# Reviewing a minibinder against a bacterial CBS domain protein

The surface covered by the binder was a largely helical stretch of a bacterial CBS domain-containing protein. It comprised a hydrophobic strip rich in valine and isoleucine, bordered by polar side chains, a glutamate and a cluster of arginines. The starting 70-residue minibinder lay against it mainly through its first and third helices.

All structures here were computed, and every effect on binding came from a calculated interface score rather than an experiment.

Target sequence: MTLVKHVLDVKGREVHVIHPSALVFDALQMMADNNVGSLVVMEGEKLVGIITERHYARQIALKGRTSSGTLVADIMSTRVACVRPDQTVEECMAIMTKRGVRHLPVLEGGGVVGLVSIGDMVNSVISDQQFVIEQLEHFIHGDR

Starting binder: DDDFDFFDFGDDEDDAIYLLLFLARALLRGDARRFRRAERRFRRIYGYASGYYRRLFRLLERRFAAFIAQ

This is the structural model for those sequences.
């Protein structure tokens, strides 16, 4: 049973952060520069939201706004689904499915300690099952 | 069971990453019916998916075949 903290040990704990008063243009630039699909929105040490490429597509492109004329706070999600380091990959996938979200900030002691994505969940499942396949190949070798 | 919220036939039905999530979740739960349904949907978009997503899909298929063989 793989935990969020184990996923973070493999992928790293870097979280890309932006202020709610920043422009959406700056958020897009940061996503592009860092090759990420989401940013955690922070006011000091406080998580106040999350902004994603999906927010841009729905809130800017379809509504005729501009990324240079809109603040992160104006389109960010303020009801952010989060997880703890001691939760399971299965729990994360259930939340992502039920909430329709692609990313979950990881909170510990009220602070953001990481971020996990759908890709991180899929890779975790593949890695766990790959070990089982390799064990079966070892034990079944020469068996019909 | 509220899978329809995530995979409504609107803007998410061709989303390769969510189909990979469904495959992984179905595999982890041993839910063969849901796995095969998501597998068929991914195969319809396979040629449009990135090389990385196609590799993840093939690995998930391999894992599922091994799981079913047990």
């Amino acid at each position: 049973m793989t935990l969020v903290k184990h996923v973070l040990d493999v992928k790293g704990r870097e979280v890309h952060v932006i202020h709610p008063s920043a422009l959406v243009f700056d958020a897009l630039q940061m996503m592009a520069d860092n090759n990420v699909g989401s940013l955690v929105v922070m006011e000091g040490e406080k998580l106040v939201g999350i902004i994603t490429e999906r927010h841009y597509a729905r809130q800017i492109a379809l509504k005729g706004r501009t990324s240079s004329g809109t603040l992160v706070a104006d389109i960010m999600s303020t009801r952010v689904a989060c997880v703890r380091p001691d939760q399971t990959v299965e729990e994360c996938m259930a939340i992502m499915t039920k909430r329709g979200v692609r990313h979950l900030p990881v909170l510990e002691g009220g602070g953001v300690v990481g971020l996990v994505s759908i890709g991180d969940m899929v890779n975790s499942v593949i890695s766990d099952q790959q070990f089982v396949i390799e064990q079966l190949e070892h034990f079944i070798h020469g068996d019909r | 069971d509220d899978d329809f919220d995530f995979f409504d036939f609107g803007d998410d039905e061709d989303d390769a990453i969510y189909l990979l999530l469904f495959l992984a979740r179905a595999l982890l739960r041993g839910d063969a019916r849901r796995f095969r349904r998501a597998e068929r949907r991914f195969r319809r978009i396979y040629g449009y998916a990135s090389g990385y997503y196609r590799r993840l899909f093939r690995l998930l298929e391999r894992r599922f075949a091994a799981f079913i063989a047990q």

Each mutant was made from, and compared with, the best design up to that point, called the parent sequence. All replacements were in the binder.

## 1. Y18D and L56N

Predicted affinity decreased sharply with Y18D and L56N together, and the mutant had no reliable docked structure. Binder Y18 had rested against target G100, R102 and I118 while hydrogen bonding to the G100 backbone, and binder L56 had touched target V122. Both replacements gave up nonpolar surface, but their effects could not be separated.

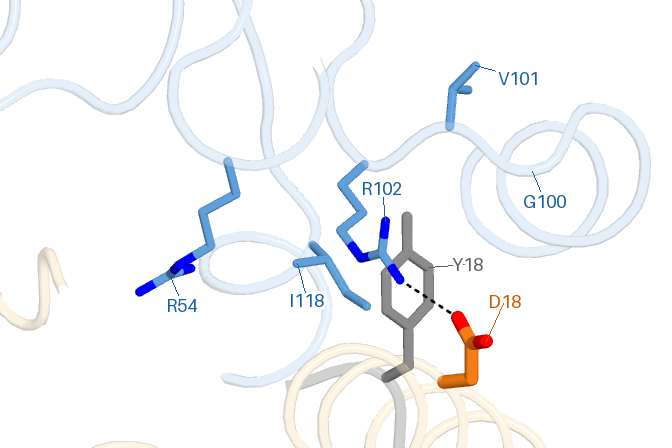
Y18D near target R54, G100, V101, R102 and I118, with the old side chain gray, the new one orange and target residues blue. Dashes in these pictures mark polar contacts in a single prediction; the discussion ignores those that don't recur across predictions.

## 2. Y18S and L59I

The combination of Y18S and L59I was far inferior by the score and could not be placed with confidence. Serine lacked the tyrosine's ring and reach, while isoleucine changed the branching of a helix 3 side chain that had met target I126. Loss of Y18 was a plausible cause, though again it was not isolated.

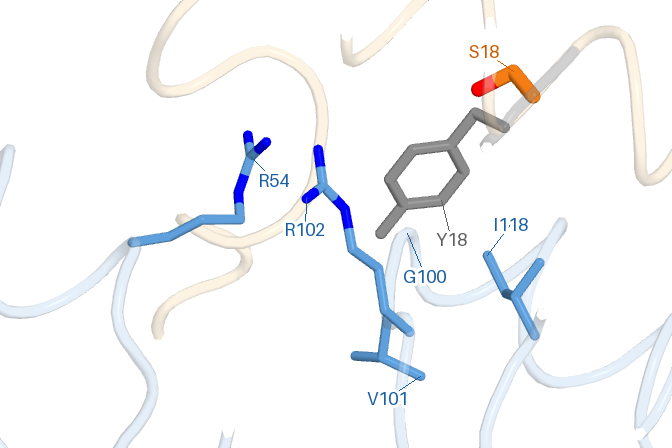
Y18S with target R54, G100, V101, R102 and I118.

## 3. L20F

L20F was computed to be strongly unfavorable, leaving the binding mode uncertain. In helix 1, L20 had only grazed target V122, too little contact to explain the loss. The larger ring may have disturbed the binder's own packing.

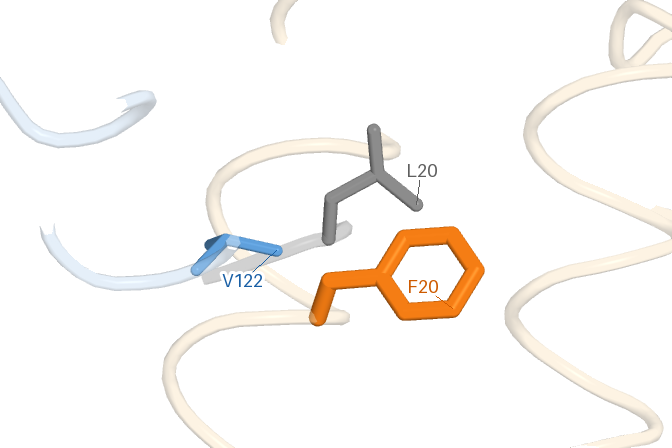
L20F beside target V122.

## 4. L27H

The L27H mutant underperformed in silico and yielded no dependable complex. The leucine had sat at the edge of the interface, brushing target V125 and Q129. A polar, rigid imidazole perhaps suited this partly nonpolar spot less well.

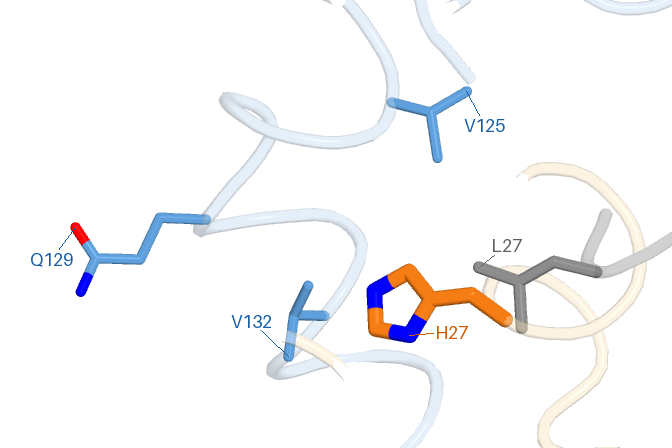
L27H with target V125, Q129 and V132.

## 5. F6S

F6S was predicted to be harmless, with no real change in score. In the binder's N-terminal loop, F6 had leaned on target G100, whereas serine made no lasting contact. That aromatic contact seemed dispensable, but the parent sequence was retained.

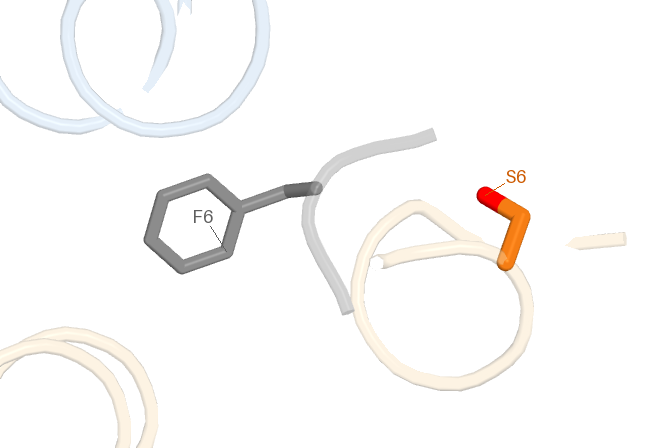
F6S, with the old binder laid onto the new pose and no target residue near enough to draw.

## 6. A24V

With A24V, predicted affinity fell steeply and no credible pose emerged. The methyl group of binder A24 had nestled against target V122 and V125. There was probably no room for a branched side chain, which could have held helix 1 away from the target.

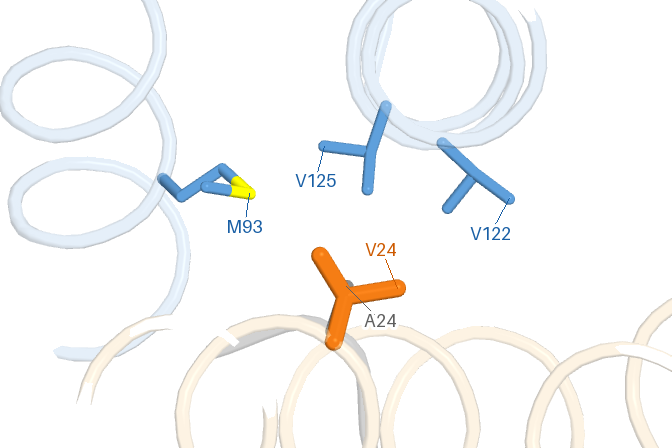
A24V facing target M93, V122 and V125.

## 7. R25Q

R25Q was far superior by the score and became the parent sequence. In helix 1, the arginine had lain against target M93 and A94 and hydrogen bonded to T97. In a shifted pose, glutamine gave up A94, kept the M93 and T97 interactions, and added a hydrogen bond to the M93 backbone. A shorter, neutral amide apparently fitted this uncharged patch better.

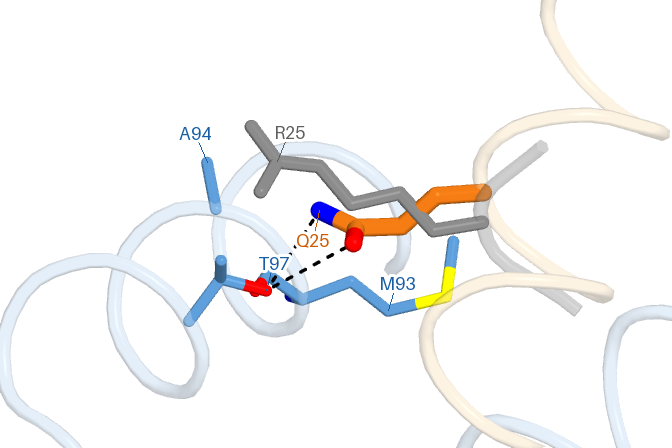
R25Q with target M93, A94 and T97.

## 8. L56F

L56F was predicted to be very harmful, and its placement on the target was unresolved. Binder L56 had been in contact with target V122 and I126. Phenylalanine was also hydrophobic, so its bulk or flat shape was the likelier problem.

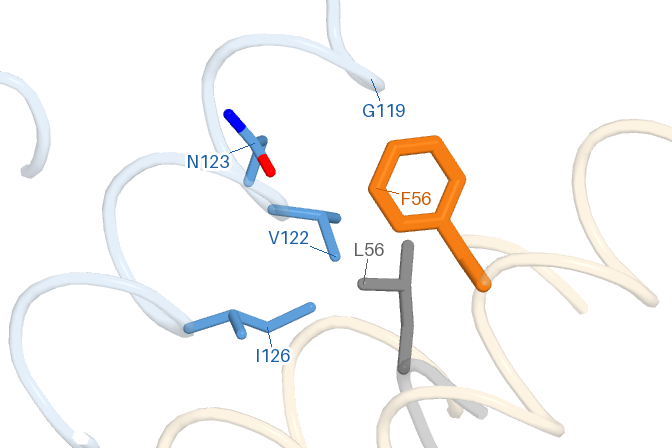
L56F with target G119, V122, N123 and I126.

## 9. L28N and R29H

Together, L28N and R29H were computed to be unfavorable. Binder L28 had rested against target E90, whereas asparagine only skimmed E90, M93, V125 and Q129. The salt bridge from binder R29 to E90 gave way to a histidine hydrogen bond and packing contact.

The pose also moved: binder D14 lost its salt bridges to target R54 and R102, and binder L27 traded target V125 for Q129. Weaker charge pairing may have contributed, but neither replacement could be blamed individually.

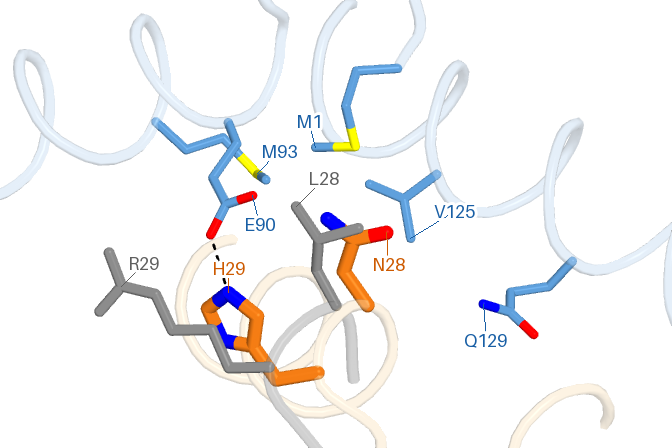
L28N and R29H with target M1, E90, M93, V125 and Q129.

## 10. R63Y

The R63Y mutant underperformed by a wide margin in silico. In helix 3, R63 had hydrogen bonded to the backbone of target I126, while tyrosine instead lay against Q129, Q130 and I133. As the pose shifted, binder D14 lost its salt bridge to target R102, and binder L27 moved from target V125 to Q129. The ring's packing evidently did not make up for what was lost.

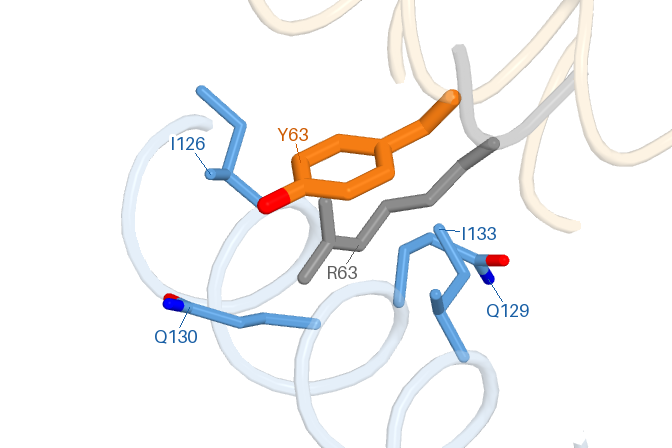
R63Y with target I126, Q129, Q130 and I133.

## 11. R63Q

R63Q also brought a large decrease in predicted affinity. Yet glutamine preserved the hydrogen bond to the target I126 backbone, added one to Q130, and touched I126, Q129, Q130 and I133. The pose shifted and binder L27 lost target V125. The local contacts did not explain the result, although arginine's length or charge may have mattered to how the binder sat.

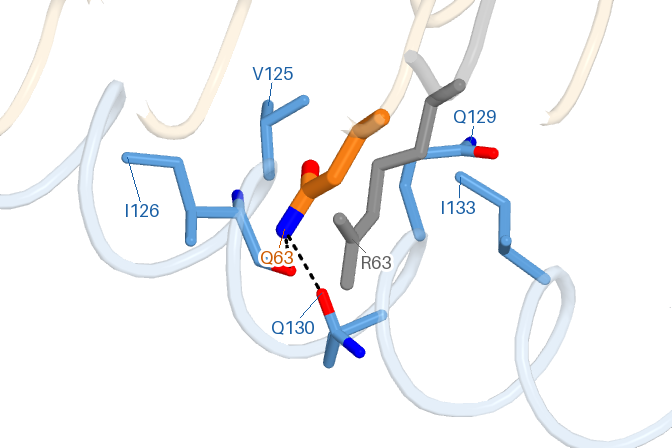
R63Q with target V125, I126, Q129, Q130 and I133.

## 12. L60Q

L60Q was markedly inferior by the score, with no trustworthy docking. Binder L60 had made a hydrophobic contact with target I126. An amide there probably paid for shedding water without finding a polar partner.

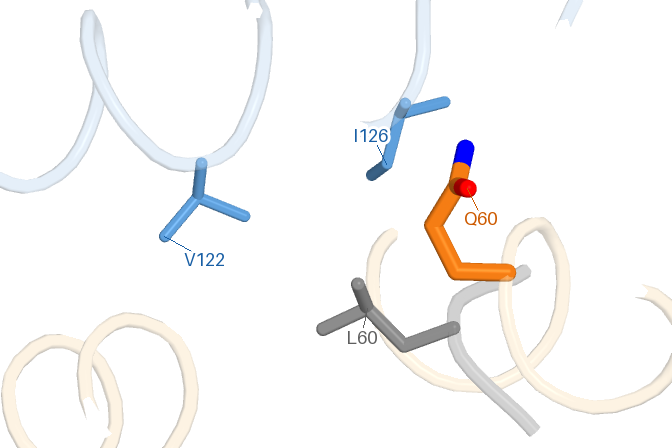
L60Q with target V122 and I126, the mutant laid onto the earlier design's pose.

## 13. F7W and L59F

Pairing F7W with L59F was predicted to be highly harmful, and no well-defined complex resulted. Binder F7, in the loop, had had no persistent target contact, whereas L59 had abutted target I126. Crowding at position 59 was the more obvious suspect, but the tryptophan could not be excluded.

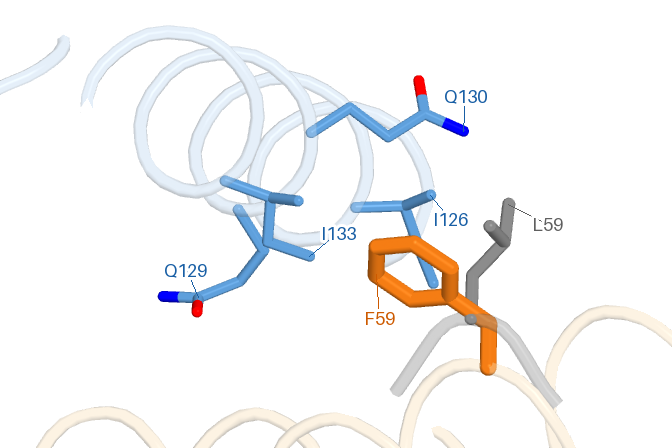
L59F with target I126, Q129, Q130 and I133.

## 14. L56Q and F67Y

The mutant carrying L56Q and F67Y outperformed the parent sequence in silico, and both replacements were carried forward. Binder L56 had touched target V122 and I126; glutamine kept I126 and formed a hydrogen bond to N123. Binder F67 had just reached target V132, and tyrosine made no stable contact. The pose shifted, and binder L27 lost target V125.

Position 56 lay where the hydrophobic strip met a polar residue, so a slender amide of sufficient length could plausibly serve both. The gain, however, belonged to the pair.

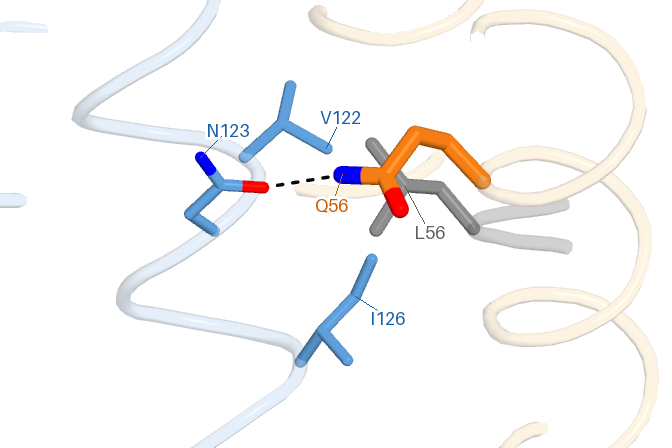
L56Q with target V122, N123 and I126.

## 15. R63E

Predicted affinity decreased with R63E. In this parent sequence, the arginine had hydrogen bonded to target Q130 and the I126 backbone while lying against Q129 and Q130. Glutamate retained only the packing. Since glutamine had made those hydrogen bonds and still fared badly, the common thread seemed to be loss of the long, cationic side chain itself.

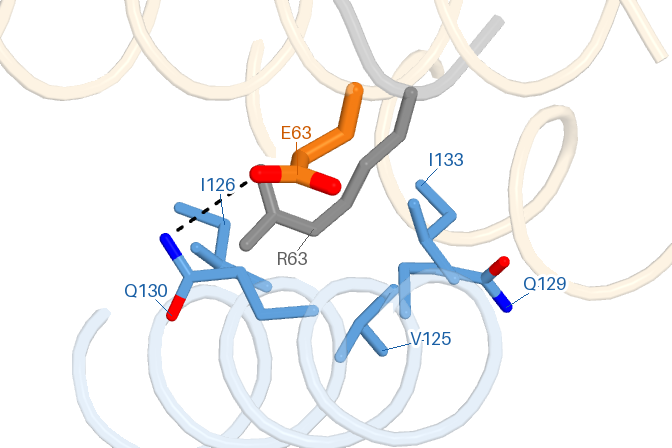
R63E with target V125, I126, Q129, Q130 and I133.

## 16. I17E

I17E was computed to be favorable and joined the parent sequence. In helix 1, isoleucine had offered only a nonpolar contact with target I118. Glutamate kept that contact and added a salt bridge to target R102, suggesting that its methylenes and carboxylate each found a suitable partner. Binder Y18 also gained a hydrogen bond to the target M96 backbone, and binder Q56 settled against target V122.

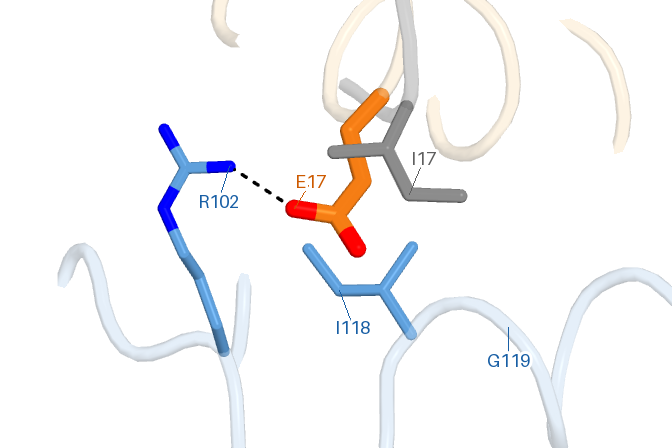
I17E with target R102, I118 and G119.

## 17. F7Y

F7Y left predicted affinity essentially unchanged and was not kept. Neither aromatic residue engaged the target consistently from this loop position. In a shifted pose, binder D12 formed a salt bridge with target R54, and binder D15 with R54 and R102, but these brought no net benefit.

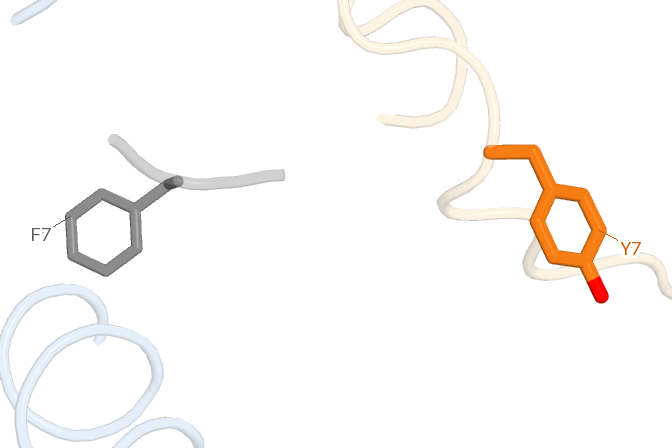
F7Y, with the old binder laid onto the new pose and no target residue within drawing range.

## 18. D2I and D3E

D2I with D3E was neutral by the score, so the parent sequence stood. These N-terminal positions had no regular target contact before or after, which probably explained the tolerance. The pose moved, and binder R63 lost its packing against target Q129 at no evident cost.

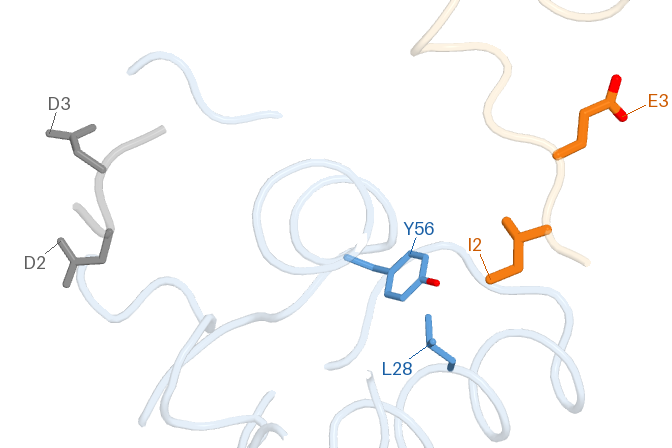
D2I and D3E with target L28 and Y56, the old binder laid onto the new pose.

## 19. D1E and D14Y

D1E and D14Y together were predicted to be harmless but no help, and were not adopted. Binder position 1 stayed free of lasting contacts. Binder D14 had touched target R54 and R102 and formed salt bridges with R54 and R58, all of which tyrosine gave up. Neighboring binder D15 paired with target R54 and R102, perhaps compensating, while binder R63 lost its packing against target Q129 and I133.

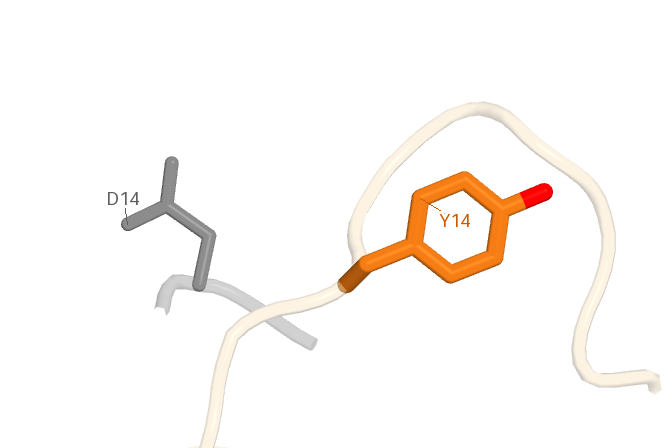
D14Y, with the old binder laid onto the new pose and no target residue close enough to show.

## The resulting design and what the target favored

The best design was the mutant from section 16, carrying I17E, R25Q, L56Q and F67Y. It was far superior to the starting binder by the score, and its interface was modelled with confidence.

Final binder: DDDFDFFDFGDDEDDAEYLLLFLAQALLRGDARRFRRAERRFRRIYGYASGYYRRQFRLLERRFAAYIAQ

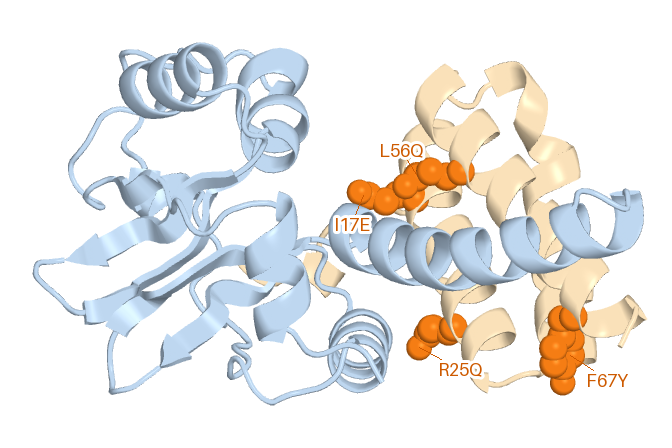
The whole final complex, with the target pale blue, the binder pale orange and side chains that differ from the start as orange spheres.

The predictions favored a close fit along the target's hydrophobic strip: a small alanine at binder position 24 against target V122 and V125, and leucines at 59 and 60 against target I126. Leucine was also preferred at binder positions 20 and 27. Binder L21, against target M93 and I118, was never varied, and Y18, beside the target's G100 loop, was replaced only in pairs that fared badly.

At the margins, the predictions favored polar side chains matched to nearby partners: glutamate at binder position 17 for target R102, glutamine at 25 for target M93 and T97, and arginine at 63 near target Q129 and I133. Glutamine at 56 for target N123, and L28 and R29 for target E90, were supported only by paired replacements. Acidic residues faced target R54 and R58, although binder D14 appeared replaceable and the N-terminal loop was mostly tolerant.

The changes to avoid, by these predictions, were extra bulk at binder position 24, aromatic rings at 20, 56 and possibly 59, polar groups at 27 and 60, and loss of R63.